A nanobody against the N-terminal domain of a tRNA methylthiotransferase

The surface this nanobody covers consists mainly of a helix, a neighbouring strand, adjoining loops and part of another helix. It belongs to the MTTase N-terminal domain of tRNA-2-methylthio-N(6)-dimethylallyladenosine synthase from Rhodopseudomonas palustris. All structures and changes in binding here are computed, not measured.

Target: RKLHIKSFGCQMNVYDAQRMVDALAPEGFVETANADEADLVILNTCHIREKASEKVYSELGRLRVAKDEAALQGRRMNIAVAGCVAQAEGAEIIRRQPAVDVVVGPQSYHHLPQLLAEAAR

Starting nanobody: EVQLVESGGGLVQPGGSLTLSCAASGFTIKYLDLAWYRQAPGKKRELVAGIDDGVITEYMDSVKGRFTISRDNAKNSVYLQMNSLRAEDTAVYYCAAIDERDGVVIPYWGQGTLVTVSS

Numbering is sequential along each chain, not by an antibody scheme. Each round mutates the current lead, initially the starting nanobody.

Round 1 puts alanine in place of Val105, a CDR3 residue resting against target Gly90, Ala91, Ile94 and Val103. The modelled interaction gets stronger, and this becomes the current lead. Alanine still touches target Ala91 and keeps a backbone hydrogen bond with target Val103. Binder Ile98 now reaches target Ala91 and Ile94, and binder Tyr37 bonds to the backbone of target Arg95. A smaller side chain may let its neighbours settle against the helix.

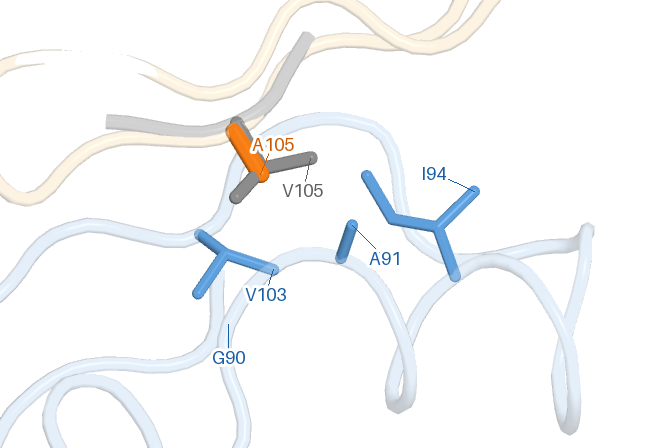
Alanine (orange) in place of Val105 (gray), with target Gly90, Ala91, Ile94 and Val103 in blue. The close-ups each come from a single predicted structure, whose polar contacts are dashed; the text counts only contacts that most of the models share.

Round 2 tries valine in place of Ala105 and leucine in place of Ile106, which touches target Leu115 and Glu118. Predicted binding is probably weaker. Leucine adds target Val102 and valine regains its earlier contacts, but binder Ile98 leaves target Ile94 and Arg95, perhaps through crowding.

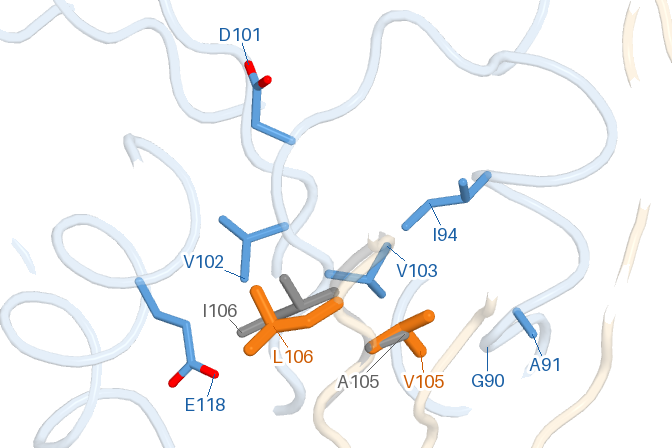
Valine at 105 and leucine at 106, with target Ala91, Ile94, Val102 and Glu118.

Round 3 pairs threonine in place of Ala105, beside target Ala91 and Val103, with leucine again in place of Ile106. The pair underperforms in silico. Threonine trades target Ala91 for Gly90, and the contacts binder Tyr37 and Ile98 gained in round 1 disappear. Threonine branches like valine and may fit poorly for the same reason, though leucine could contribute.

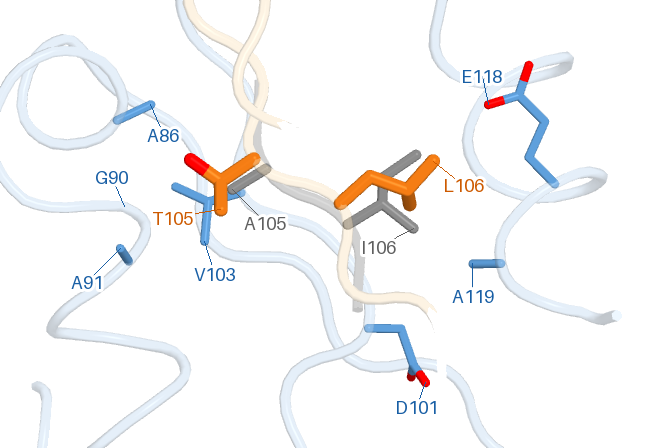
Threonine at 105 and leucine at 106, with target Gly90, Val103, Glu118 and Ala119.

Round 4 puts arginine in place of Val55, a CDR2 residue without lasting target contact. Predicted binding is essentially unchanged, so the current lead stays. Arginine finds no steady partner either.

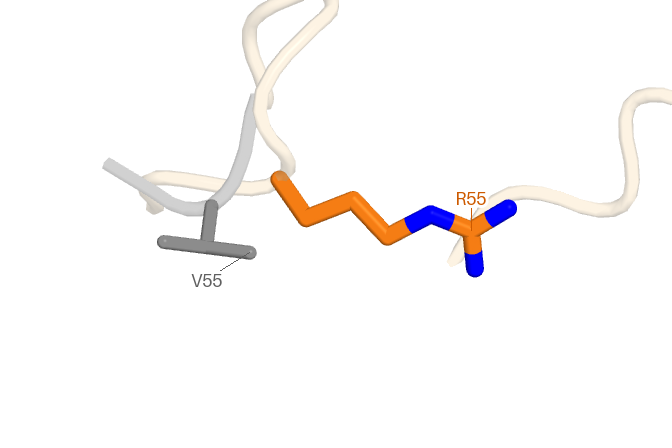
Arginine in place of Val55.

Round 5 brings valine in place of Glu100 and threonine in place of Gly103, both in CDR3. The glutamate lies against target Gly90 and Ala91, hydrogen bonding to the latter's backbone, while the glycine pairs backbone to backbone with target Gly105. The modelled interaction gets far weaker, and the nanobody has no reliable placement. Either mutation could be responsible.

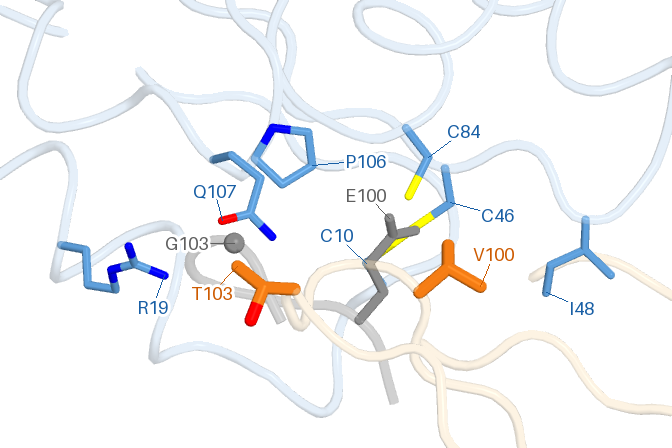
Valine at 100 and threonine at 103, with target Cys10, Cys46, Cys84 and Pro106.

Round 6 tests tyrosine in place of Glu58, whose CDR2 side chain forms a salt bridge with target Arg95, and glutamine in place of Glu100, next to target Ala91. Predicted binding is far weaker, with the docking uncertain. Glutamine preserves glutamate's shape, so charge may matter, at either position or both.

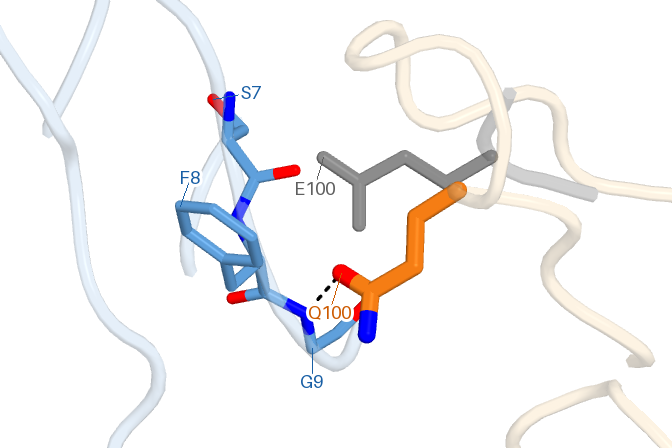
Glutamine in place of Glu100, with target Ser7, Phe8 and Gly9.

Round 7 changes only the residue facing target Gly90 and Ala91, with leucine in place of Glu100. It underperforms heavily in silico, leaving no dependable complex. The glutamate's carboxylate probably accepts a hydrogen bond from an exposed backbone amide in the helix, which leucine cannot do.

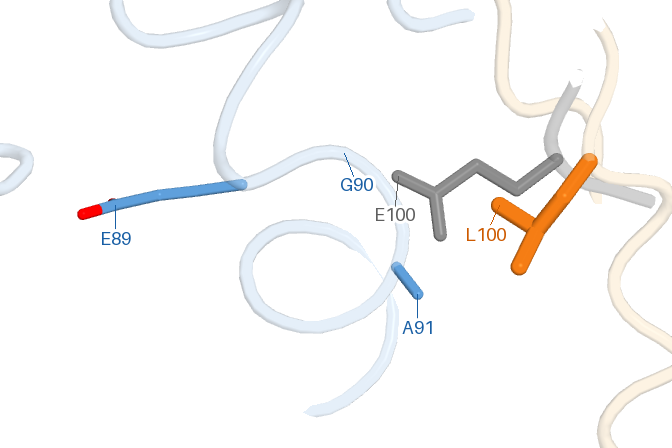
Leucine in place of Glu100, with target Glu89, Gly90 and Ala91.

Round 8 combines aspartate in place of Leu32, in CDR1, with arginine in place of Val55. Neither old residue holds a steady target contact. The pair outperforms the current lead in silico and is carried forward. The new residues also lack partners, so contacts do not explain the gain. Since arginine alone is neutral, the aspartate or the combination seems responsible.

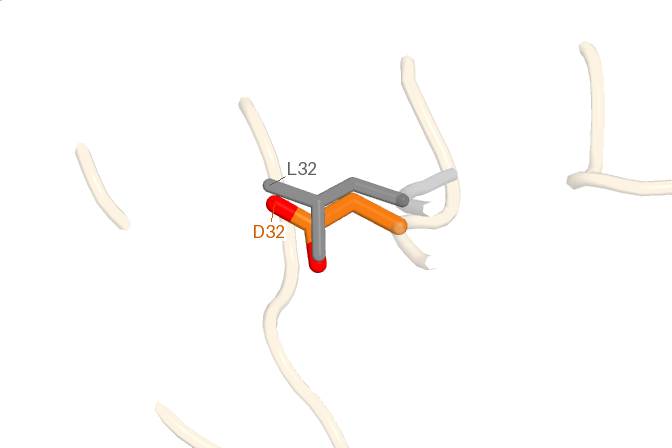
Aspartate in place of Leu32.

Round 9 puts leucine in place of Gly103, the backbone partner of target Gly105. Predicted binding is much weaker, and no trustworthy arrangement emerges. The loop probably needs glycine's flexibility or small size to make this pairing.

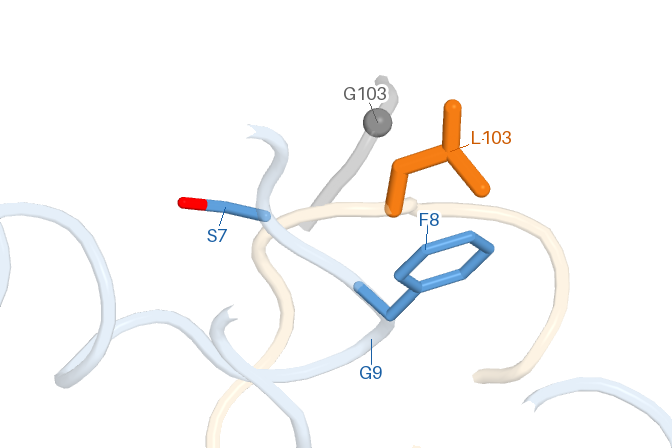
Leucine in place of Gly103, with target Ser7, Phe8 and Gly9.

Round 10 tries threonine in place of Tyr31, a CDR1 residue with no regular target partner. The modelled interaction holds about level, and the mutation is not kept. Threonine gains no contact, while binder Arg45 leaves target Pro98 at little apparent cost.

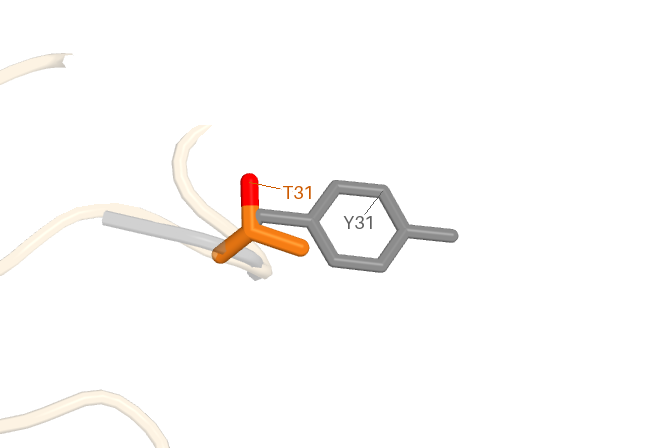
Threonine in place of Tyr31.

Round 11 introduces tyrosine in place of Glu100 and lysine in place of Ala105, where both old residues touch target Ala91. The design underperforms greatly in silico and cannot be placed with confidence. Losing the carboxylate and forcing a long, charged side chain into a tight site are both plausible causes.

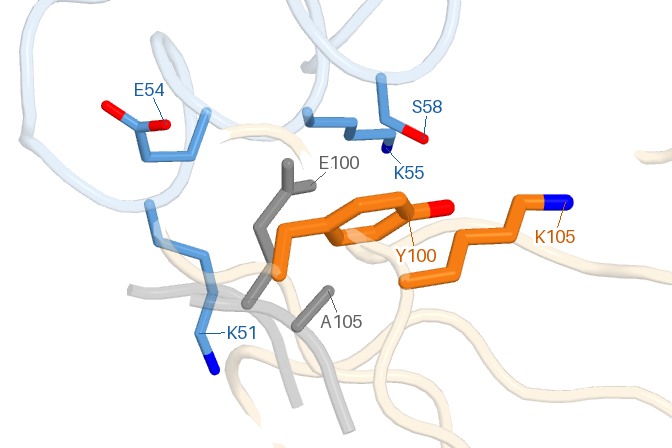
Tyrosine at 100 and lysine at 105, with target Lys51, Glu54, Lys55 and Ser58.

Round 12 tests valine in place of Ala105 alone, at the contact with target Ala91 and Val103. Predicted binding is weaker. Valine adds target Gly90 and Ile94, but binder Glu100 loses its hold on target Gly90 and Ala91. A residue can apparently touch more of the target while costing a neighbour a more valuable interaction.

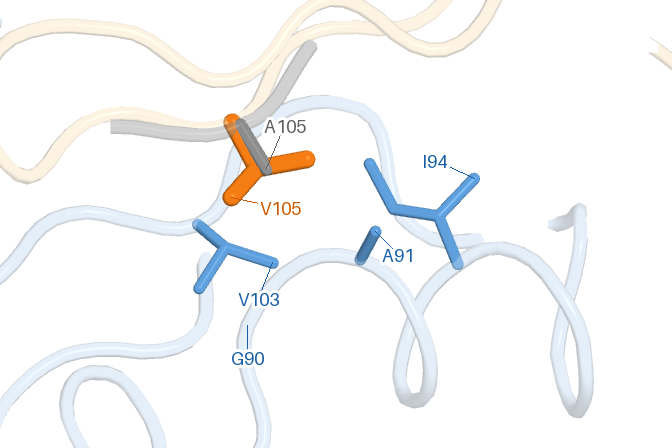
Valine in place of Ala105, with target Gly90, Ala91, Ile94 and Val103.

Round 13 repeats valine in place of Ala105 and adds leucine in place of binder Val104, which leans on target Leu115. The modelled interaction gets far weaker. Leucine also reaches target Val102, Val104 and His111, but binder Glu100 again disengages, and binder Glu58 nears the similarly charged target Glu92. Comparison with round 12 suggests that extra bulk at 104 adds to the loss.

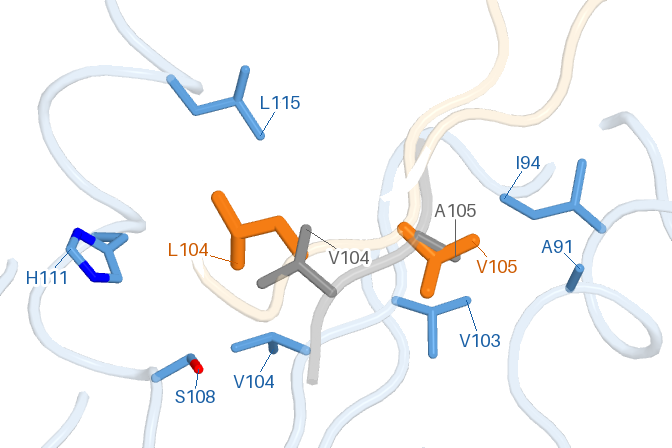
Leucine at 104 and valine at 105, with target Ala91, Val103, His111 and Leu115.

Round 14 puts threonine in place of Gly103, opposite target Gly105, and histidine in place of Tyr108, a CDR3 residue hydrogen bonded to target Glu118. Predicted binding is far weaker, with no convincing docking. Given round 9, losing glycine may suffice, and histidine's own effect is unknown.

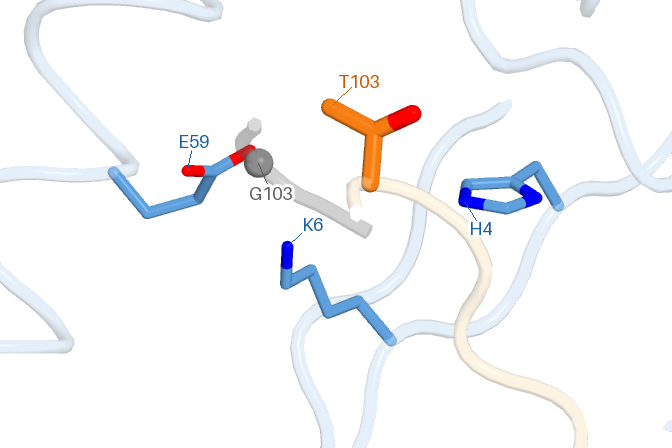
Threonine in place of Gly103, with target His4, Lys6 and Glu59.

Round 15 tries arginine in place of Pro107, which sits in CDR3 against target Ile94 and Asp101. It underperforms sharply in silico, and the binding geometry becomes uncertain. Proline probably both stiffens the loop and offers a compact nonpolar surface, roles that suit arginine poorly.

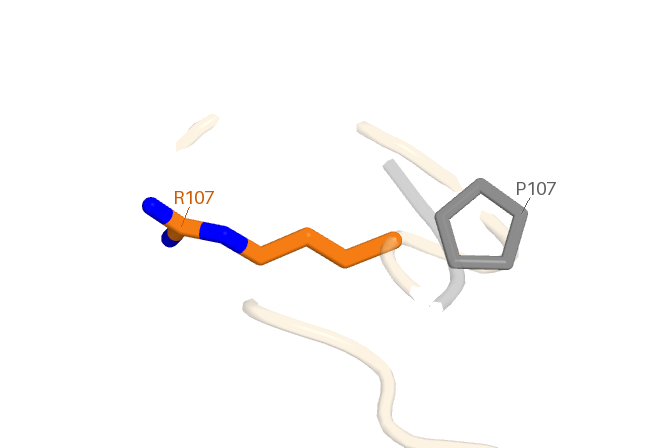
Arginine in place of Pro107.

Round 16 brings glycine in place of Tyr31 and, in CDR3, serine in place of Asp99. Neither old residue consistently touches the target. The modelled interaction gets slightly stronger, and both mutations are kept. Neither makes a new contact, so the gain is unexplained and cannot be assigned to one of them.

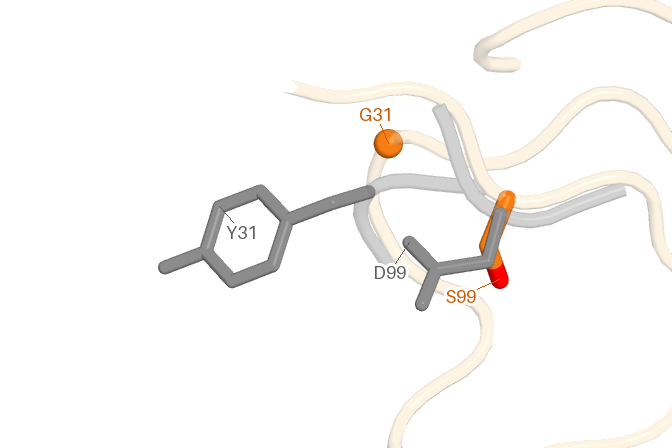
Glycine in place of Tyr31 and serine in place of Asp99.

Round 17 puts arginine in place of Gly54, a CDR2 residue without a stable target contact. It slightly outperforms the current lead in silico and replaces it. Arginine has no steady partner, but binder Glu100 gains a hydrogen bond to the backbone of target Gly90, suggesting an indirect effect.

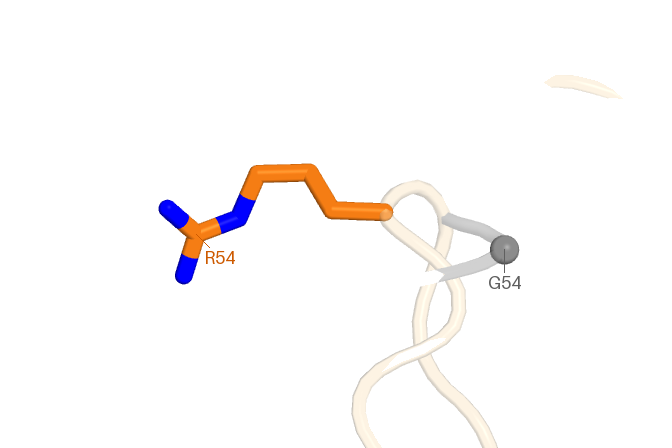
Arginine in place of Gly54.

Round 18 tests isoleucine in place of Asp33, which forms a salt bridge from CDR1 to target Arg95. Predicted binding is about the same, and aspartate stays. Isoleucine lies against target Ala91 and Arg95. This packing may offset the loss of the salt bridge and of hydrogen bonds elsewhere, to target Gly90 and Glu118.

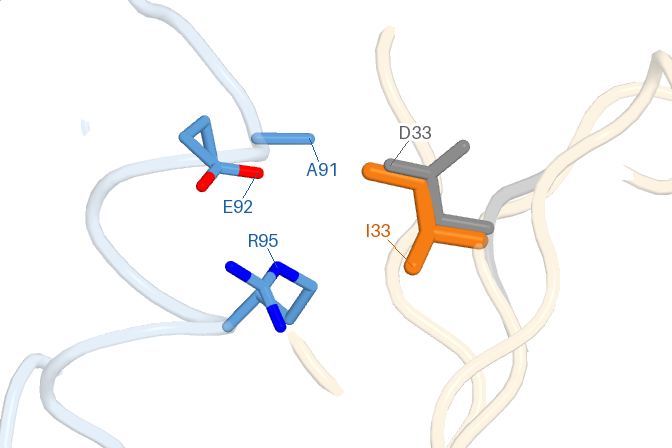
Isoleucine in place of Asp33, with target Ala91, Glu92 and Arg95.

The best design overall comes from round 17 and carries Gly31, Asp32, Arg54, Arg55, Ser99 and Ala105. Its predicted binding is far stronger than the starting nanobody's, and its interface is modelled with confidence.

Final nanobody: EVQLVESGGGLVQPGGSLTLSCAASGFTIKGDDLAWYRQAPGKKRELVAGIDDRRITEYMDSVKGRFTISRDNAKNSVYLQMNSLRAEDTAVYYCAAISERDGVAIPYWGQGTLVTVSS

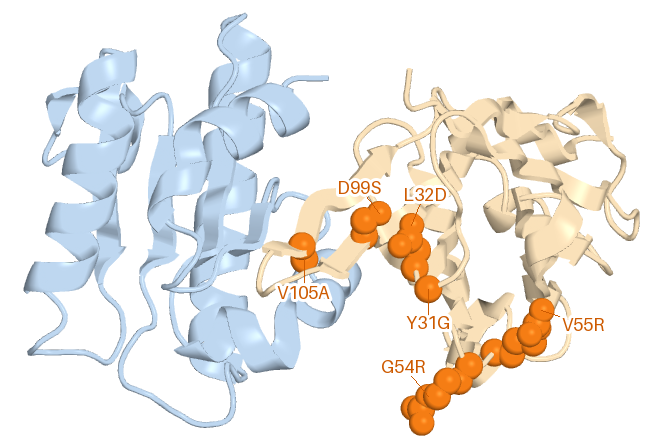
The final complex, with the target pale blue, the binder pale orange and the mutated side chains as orange spheres.

Against this target, the predictions favor a CDR3 whose backbone pairs with target Val103 and Gly105. On the binder, they favor glutamate at 100 for the helix backbone, glycine at 103, a small alanine at 105 and proline at 107. Binder Val104 and Ile106 supply nonpolar packing, and Tyr108 bonds to target Glu118. Around target Arg95, binder Ile98 packs while Asp33 and Glu58 form salt bridges, although isoleucine serves about equally at 33. Framework Tyr37 and Trp109 cover target Pro98. The mutations to avoid, on these predictions, are those that remove binder Glu100, Gly103 or Pro107, or add bulk at 105 and probably 104.